Binding a minibinder to 6-carboxy-5,6,7,8-tetrahydropterin synthase

The starting design was a 64-residue minibinder: SEFTVLLYNKKTKKFEKLILTKKELEKYLKENFGGNTLEDLEENSYIEKGEYQLILIKEDDRYF

Its target was 6-carboxy-5,6,7,8-tetrahydropterin synthase from a Planctomycetota bacterium: MVEIVHREEFSSAHRLVSASLTDEENRALYGPCYSLHGHNYAVEVTVRGPVRAETGMVMDLNRLMALMQEHIVSEVDHKYLNDDVPYLEGVITTAENLAIAFWRRLHPHIAAFEPCLLHRIRVYESRLNFADYHGPTAG

Backbone model:
């Protein structure tokens, strides 16, 4: 089994807000992150599978790139994450939750390329920090 | 040495990304967001005037 990775970058604005908390509680919890701010994000998608003898590939990277553009990057790049991304409605837009959301968006489309599988979504909020998601726990 | 900012129009919901030196950003603020300083932008992570918001991108920035 071999893993292949494609990386894309996008820029978005957001604030960390819990709808279940008051303004004062949100300010206390999130501090400066409660104020509108932006990030230059990166997202890395790892797919894993056998190298196909016919092609020498796990999956065509051009197809992976196209799926990431269609289902992730085009929907978040140059957007206000809190309001302008329908599948993030009600989501607290931490790197962790973005990784989970991007998995949910991409997983059904990767599944069409059996036997390769979506393995990991990695989201960087900066060069210093990332969150990894490996999909839902089995059982 | 460079700042990255997003210019957001609240009415049209359109973003523009700008990459500016400190000097260019100070000029931009004076010309377009009068009454706001670079210090204001850095402290608050965004500023606004009329239908526009100028939003600071946190890149290699220890501000959080």
């Amino acid at each position: 089994m071999v893993e292949i990775v494609h990386r894309e970058e996008f820029s978005s604005a957001h604030r960390l807000v819990s709808a279940s908390l008051t303004d004062e509680e949100n300010r206390a919890l999130y501090g400066p992150c409660y104020s509108l701010h932006g990030h230059n994000y990166a997202v890395e998608v790892t797919v894993r599978g056998p190298v196909r003898a016919e092609t020498g590939m796990v999956m065509d990277l051009n197809r992976l790139m196209a799926l990431m553009q269609e289902h992730i990057v085009s929907e978040v790049d140059h957007k206000y994450l809190n309001d302008d991304v329908p599948y993030l409605e009600g989501v607290i837009t931490t790197a962790e939750n973005l990784a989970i959301a991007f998995w949910r968006r991409l997983h059904p489309h990767i599944a069409a390329f059996e036997p390769c599988l979506l393995h990991r979504i990695r989201v960087y909020e900066s060069r210093l920090n990332f969150a990894d998601y490996h999909g839902p726990t089995a059982g | 040495s460079e700042f990255t900012v997003l210019l957001y129009n609240k009415k049209t919901k359109k973003f523009e990304k700008l990459i500016l030196t400190k000097k260019e950003l100070e000029k931009y603020l004076k010309e377009n967001f009068g009454g706001n300083t670079l210090e204001d932008l850095e402290e608050n992570s965004y500023i606004e005037k009329g239908e526009y918001q100028l939003i600071l991108i946190k890149e290699d920035d220890r501000y959080f």

All structures and binding outcomes here came from prediction, not measurement.

The binder's fourth strand and the following loop lay along target residues Leu36 to Asn40, with binder Leu56 and Lys58 pairing backbone to backbone with target Gly38. Its first and second strands covered target Ser11 to Ala13 and His78 to Tyr80. Below, target residues are identified as such, and all others belong to the binder.

1. Serine in place of Leu6 came with histidine in place of Asn44. Leu6, in the first strand, had rested on target Ser12 and Ala13, and Asn44, in the second helix, had made a backbone hydrogen bond to target Ser35. Introducing the pair was predicted to lower binding. His44 kept the bond but Ser6 made no lasting contact, so lost nonpolar packing seemed the likelier cause.

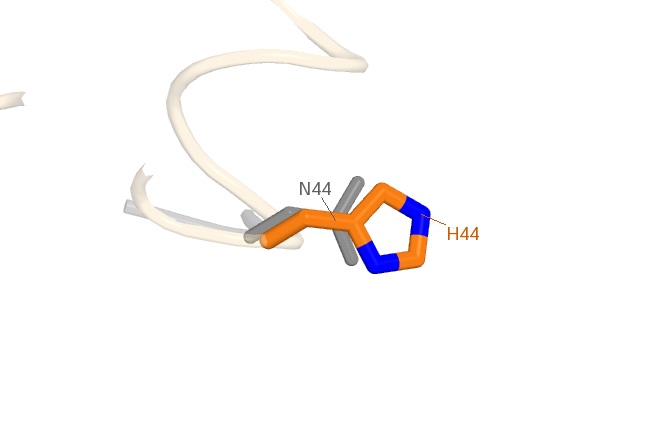
Histidine in place of Asn44, with the old side chain gray and the new orange; target residues, blue in close-ups, are too distant to appear. Here and below, any dashes link polar atoms that lie close in one sampled model; some don't hold up in repeat predictions, and the text doesn't count them.

2. This variant put isoleucine in place of Lys13, valine in place of Ile55 and leucine in place of Asp60. Lys13 had grazed target Asp84, Ile55 had sat against target Ala13, Leu36 and His37, and Asp60 had formed a salt bridge with target Arg127. The resulting binder was modelled to grip less firmly. The shorter Val55 missed target Ala13, and Leu60 traded the bridge for contact with target Leu128; either loss may have mattered.

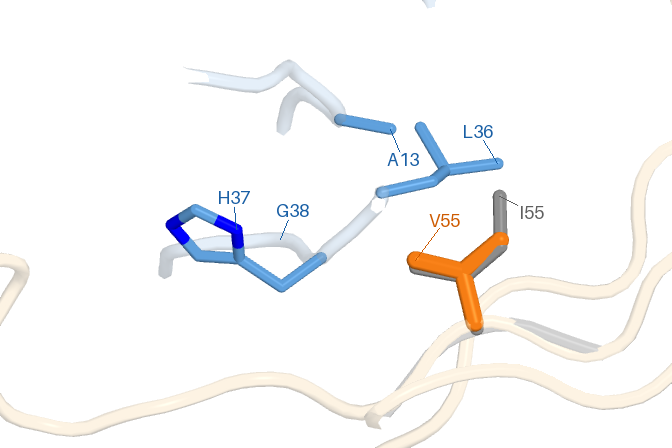
Valine in place of Ile55, with target Ala13, Leu36, His37 and Gly38.

3. Asparagine in place of Ile57 altered a loop residue lying over target Gly38, His39 and Asn40. It was best viewed as neutral for predicted binding, and the starting design stayed. Asn57 hydrogen-bonded to target Asn40 and the target His39 backbone, perhaps offsetting bonds lost elsewhere to target Ser35 and Asn40.

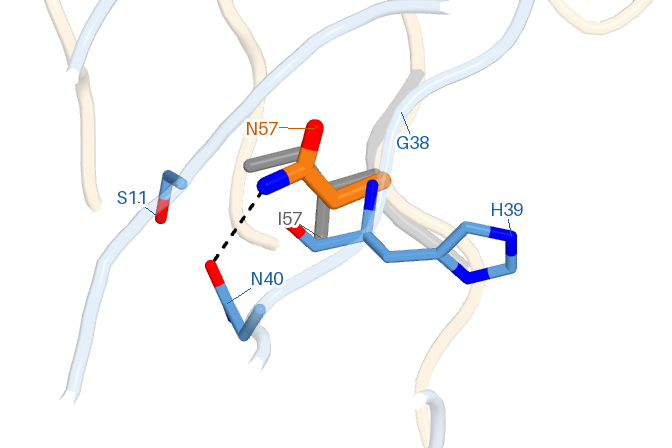
Asparagine in place of Ile57, with target Ser11, Gly38, His39 and Asn40.

4. Isoleucine in place of Lys58 changed the loop residue that leaned on target His37 and paired with target Gly38. Introducing it was predicted to raise binding, and this became the best design so far. The contacts were unchanged, though a bulky nonpolar side chain may suit the histidine ring better than a flexible, charged one.

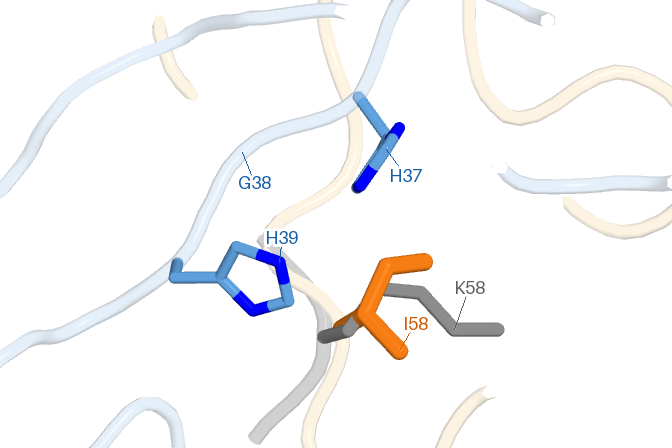
Isoleucine in place of Lys58, with target His37, Gly38 and His39.

5. Next came arginine in place of Leu56, methionine in place of Ile57 and alanine in place of Asp61. Leu56 had paired with target Gly38, Ile57 had covered target Gly38 to Asn40, and Asp61 had brushed target Leu128. This binder was computed to grip far less firmly than the best design so far. The backbone pairing survived, but Met57 lost target Asn40 and Lys17 lost its bond to target Ser11, suggesting a shift in how the binder sat.

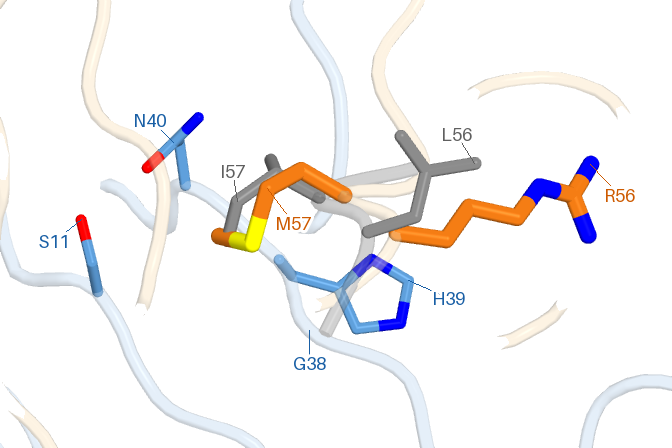
Methionine in place of Ile57 and arginine in place of Leu56, with target Ser11 and Gly38 to Asn40.

6. Aspartate in place of Glu16 shortened a second-strand residue that had no stable hold on the target. The prediction rated it a neutral mutation, and it was not kept. Asp16 only skimmed target His78, and retaining the charge at a peripheral site probably disturbed little.

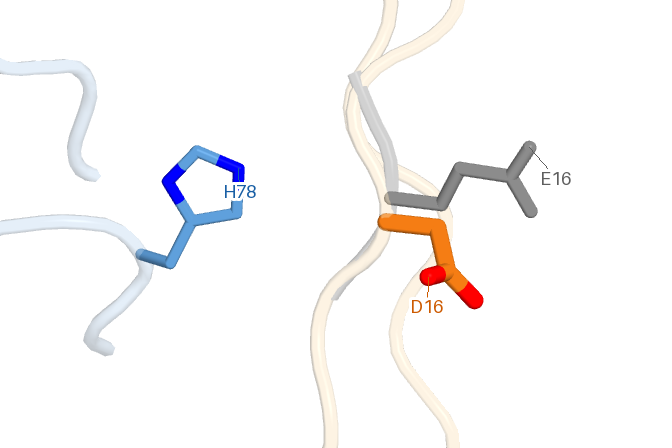
Aspartate in place of Glu16, with target His78.

7. Histidine in place of Ser45 was combined with glutamate in place of Asp61. Ser45, in a loop, had touched target His37 and hydrogen-bonded to target Ser35 and Leu36, while Asp61 had brushed target Leu128. Introducing both was expected to weaken binding. His45 met target Pro32 and His37 without the serine's bonds. Glu61 bonded to target His14, His37 and His39 but approached target Glu125, so charge repulsion may have added to the cost.

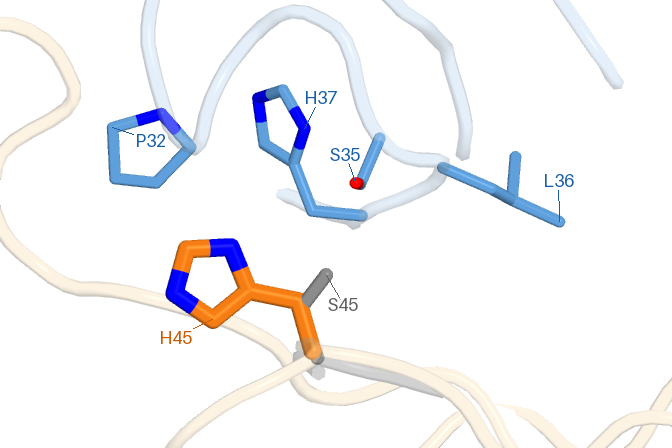
Histidine in place of Ser45, with target Pro32 and Ser35 to His37.

8. This variant had leucine in place of Tyr8, tyrosine in place of Gln53 and tryptophan in place of Arg62. Tyr8 had leaned on target Tyr80, Gln53 had hydrogen-bonded to it, and Arg62 had lacked a regular partner. The modelled grip was about as firm as before, and none was retained. Leu8 still touched target Tyr80, Tyr53 met target Leu36, and Trp62 covered target Pro32, Cys33 and His37. Added contact alone was apparently not enough.

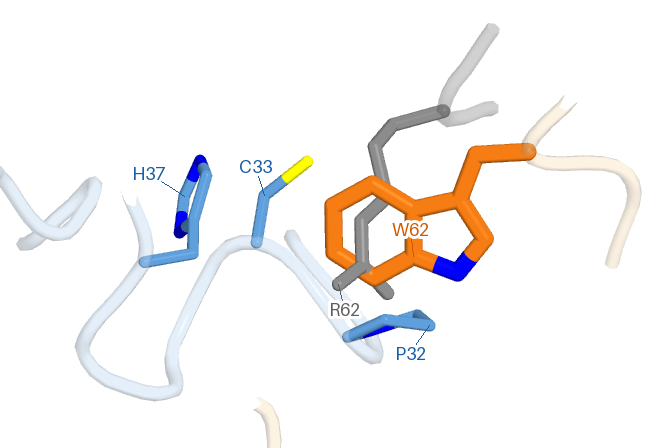
Tryptophan in place of Arg62, with target Pro32, Cys33 and His37 and the old binder overlaid on the new pose.

9. Methionine in place of Phe15 came with methionine in place of Arg62. Phe15, in the second strand, had pressed against target Ala13, His78, Lys79 and Tyr80, whereas Arg62 had no settled contact. Together they amounted to a large predicted upgrade, and both were carried forward. Met15 gave up only target Ala13, Met62 stayed unengaged, and target Asp84 gained a hydrogen bond from Tyr8 and a salt bridge from Lys13. Flexible Met15 may have let this edge settle, although neither mutation was tested alone.

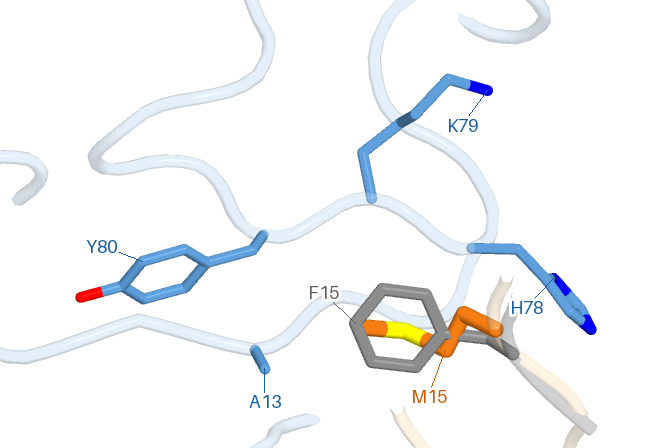
Methionine in place of Phe15, with target Ala13 and His78 to Tyr80.

10. Lysine in place of Ile55 changed the fourth-strand residue seated on target Ala13, Leu36 and His37. Introducing it was predicted to lower binding sharply. The variant could not be placed reliably on the target, so its contacts were unknown. Burying a charge against this largely nonpolar patch was the probable trouble.

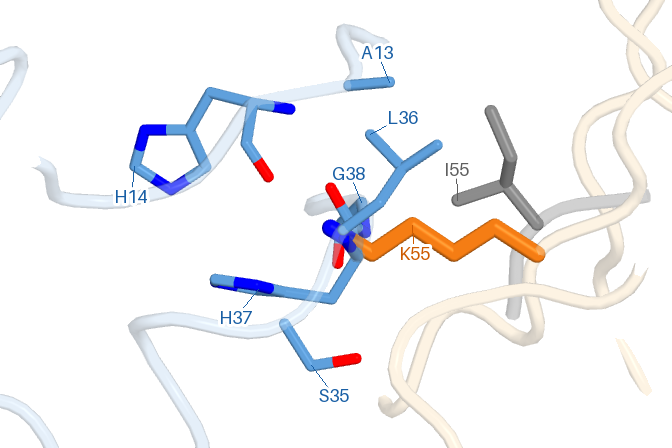
Lysine in place of Ile55, overlaid on the earlier design's pose, with target Ala13, His14 and Ser35 to Gly38.

11. Asparagine in place of Thr4 joined glycine in place of Asp61 and arginine in place of Phe64. Thr4 had grazed target Asn40, Asp61 now had no consistent partner, and the terminal Phe64 had lain on target Pro32, Cys33 and His37. They yielded a binder predicted to grip more firmly, which became the best design so far. Arg64 formed salt bridges with target Glu96 and Glu125 and backbone hydrogen bonds to target His14 and His37. Asn4 bonded to target Asn40, and Tyr63 took over the packing on target Pro32 and His37. Charge pairing plausibly helped, but the mutations were not separated.

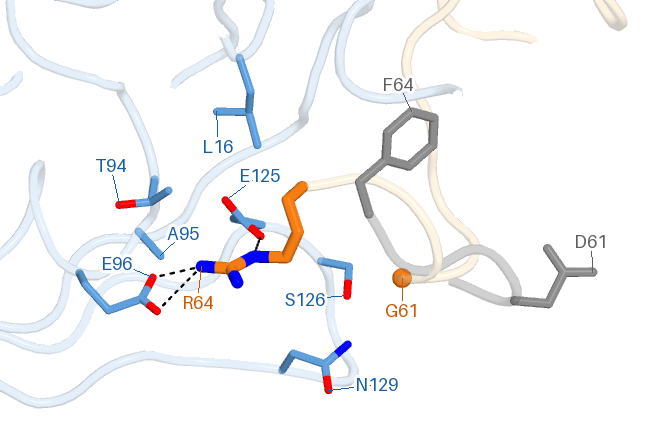
Arginine in place of Phe64 and glycine in place of Asp61, with target residues including Glu96, Glu125, Ser126 and Asn129.

12. This variant put aspartate in place of Asn4, arginine in place of Leu56 and valine in place of Ile58. Asn4 had bonded to target Asn40, and the others had paired with target Gly38, Ile58 also resting on target His37. The set counted as a severe downgrade in computed binding. Asp4 kept its bond and Arg56 still bonded to target Gly38, but Val58 merely grazed target Asn40. The backbone-to-backbone pairing was gone, which likely loosened the interface.

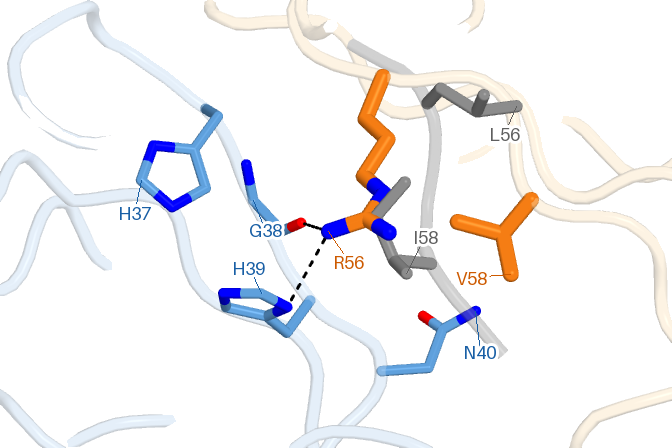
Valine in place of Ile58 and arginine in place of Leu56, with target His37 to Asn40 and the old binder overlaid on the new pose.

13. Arginine in place of Glu16 came with alanine in place of Lys17 and proline in place of Ser45. Glu16 had skimmed target His78, Lys17 had lain against it while bonding to target Ser11 and Asn40, and Ser45 had bonded to target Ser35 and Leu36. Introducing them lowered predicted binding. Arg16 and Ala17 hardly reached target His78, and Pro45 rested on target Ser35 and His37. Alanine and proline lack hydrogen-bonding side chains, a plausible reason for the decline.

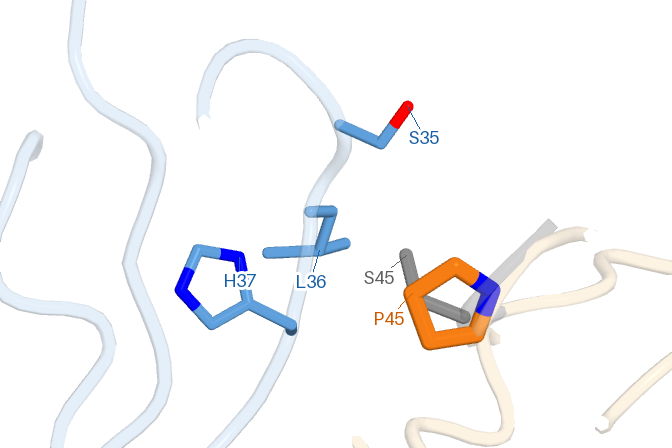
Proline in place of Ser45, with target Ser35, Leu36 and His37.

14. Next were isoleucine in place of Leu7, phenylalanine in place of Tyr8 and phenylalanine in place of Arg64. Leu7 had been unengaged, Tyr8 had touched target Tyr80 and bonded to target Asp84, and Arg64 had bridged target Glu96 and Glu125. This binder was expected to grip less firmly. Phe8 kept the packing but had no hydroxyl to bond with, while Ile7 and Phe64 found no lasting partner. Either polar loss could have been responsible.

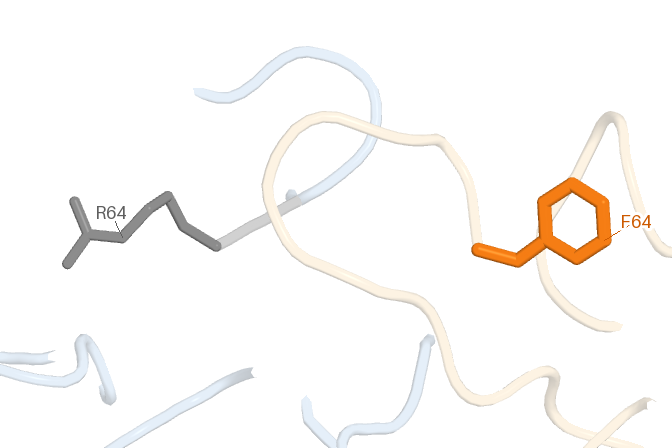
Phenylalanine in place of Arg64, with the old binder overlaid on the new pose and no target residue near enough to draw.

15. Methionine in place of Glu59 removed a loop charge at the fringe of target Asn40 and Ser126. It was a neutral mutation for modelled binding and was left behind. Met59 just brushed target Ser126, suggesting that neither side chain contributed much.

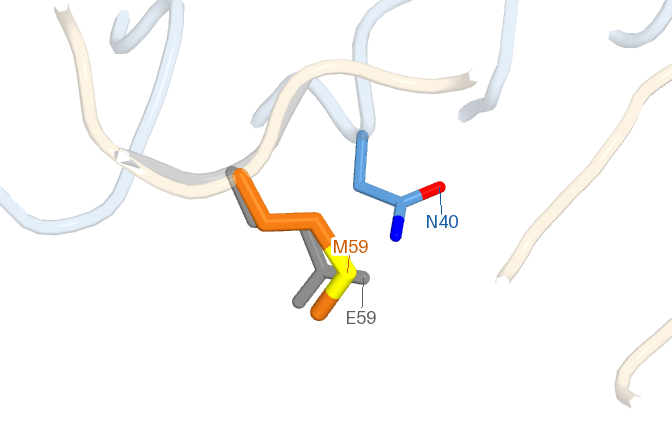
Methionine in place of Glu59, with target Asn40.

16. Serine in place of Asn4 accompanied threonine in place of Leu56 and threonine in place of Glu59. Asn4 had bonded to target Asn40, Glu59 had grazed it, and Leu56 had paired with target Gly38. Introducing these was predicted to reduce binding greatly. Ser4 and Thr59 held no stable contact, and Thr56 left target Gly38 for target Asn40, hinting that the strand had slipped out of register. The links to target Asp84 also disappeared.

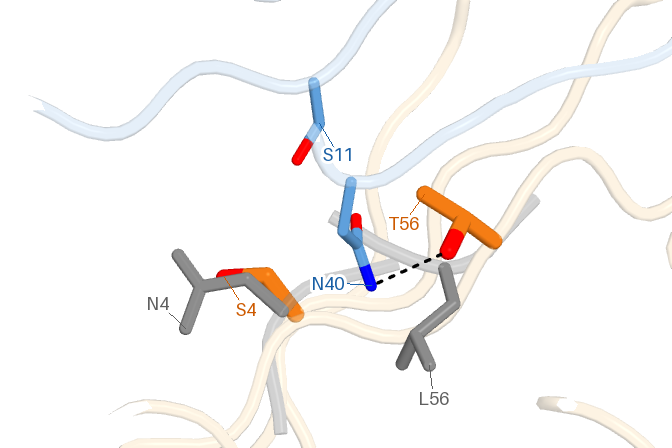
Threonine in place of Leu56 and serine in place of Asn4, with target Ser11 and Asn40 and the old binder overlaid on the new pose.

17. Histidine in place of Gly61 added a side chain where the loop lightly met target Ser126 and Asn129. It gave a binder computed to grip about as firmly, so glycine stayed. His61 scarcely reached target Leu128 and Asn129, and probably had room without finding a useful partner.

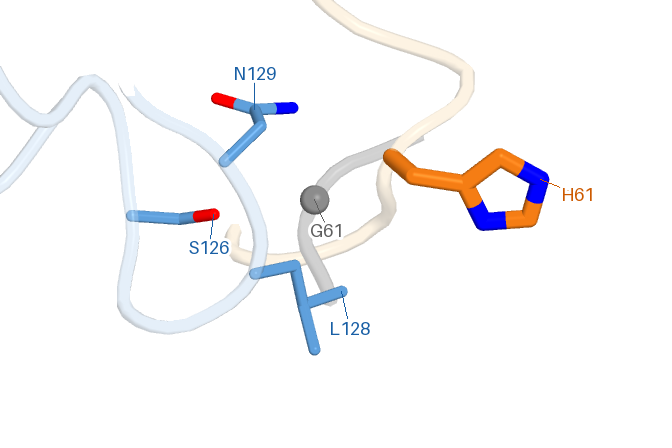
Histidine in place of Gly61, with target Ser126, Leu128 and Asn129.

18. This variant had glycine in place of Met15, isoleucine in place of Tyr46 and asparagine in place of Gly61. Met15 had covered target His78 to Tyr80, Tyr46 in the third strand had leaned on target Leu36, and Gly61 had skimmed target Ser126 and Asn129. The combination was a major predicted downgrade. Ile46 kept its contact and Asn61 bonded to target Ser126 and Asn129, but Gly15 only grazed target His78, and Leu6 left target Ser12 and Ala13. Removing the side chain at position 15 was a likely, though unproven, cause.

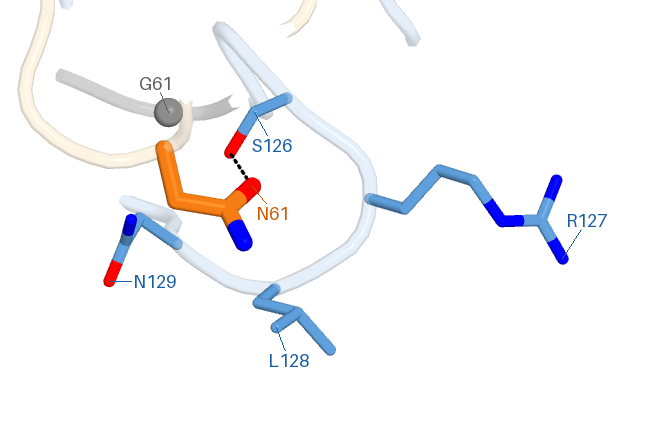
Asparagine in place of Gly61, with target Ser126 to Asn129.

19. Phenylalanine in place of Gln53 changed a fourth-strand residue that now rested on target Leu36. Introducing it was predicted to leave binding about the same, and it was not adopted. Phe53 touched the same leucine, where an aromatic ring apparently offered no advantage.

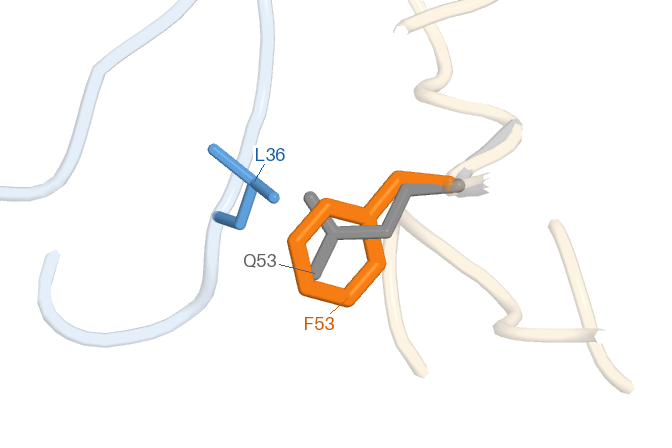
Phenylalanine in place of Gln53, with target Leu36.

The best design overall was variant 11, predicted to bind far better than the start and with a confidently modelled interface. It carried Asn4, Met15, Ile58, Gly61, Met62 and Arg64 as its mutations.

Its sequence was: SEFNVLLYNKKTKKMEKLILTKKELEKYLKENFGGNTLEDLEENSYIEKGEYQLILIIEDGMYR

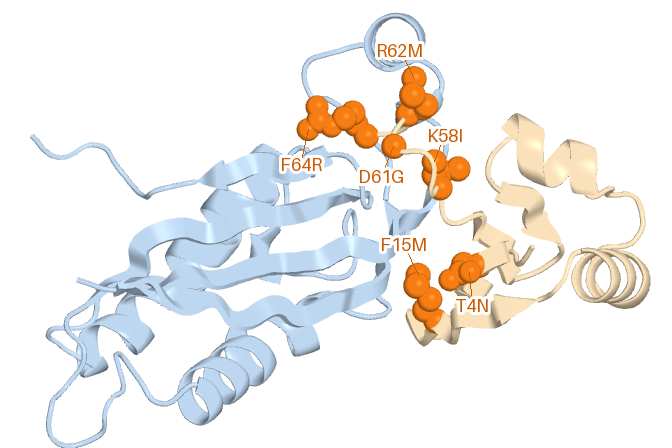
The whole final complex, with the target pale blue, the binder pale orange and side chains that differ from the start as orange spheres.

For this target, the predictions favored a binder whose backbone paired with target Gly38 at positions 56 and 58, within a nonpolar run of Ile55, Leu56, Ile57 and Ile58. Single mutations showed isoleucine preferred over lysine at both 55 and 58, while 57 tolerated asparagine. Every variant that replaced Leu56 fared far worse, although each carried other mutations.

Around that core the evidence came from combined mutations and was less certain. The predictions favored nonpolar side chains at 6 and 15, with leucine on target Ser12 and Ala13 and methionine on target His78 to Tyr80. They also favored hydrogen-bonding side chains at Asn4, Tyr8, Lys17 and Ser45, and positive charges facing acids: Lys13 at target Asp84, and Arg64 at target Glu96 and Glu125. Positions 16, 53, 59 and 61 each accepted a single mutation without clear benefit. The changes to avoid were a charge at 55, lost side-chain bulk at 6 or 15, an acid near target Glu125, and anything that disturbed the backbone pairing.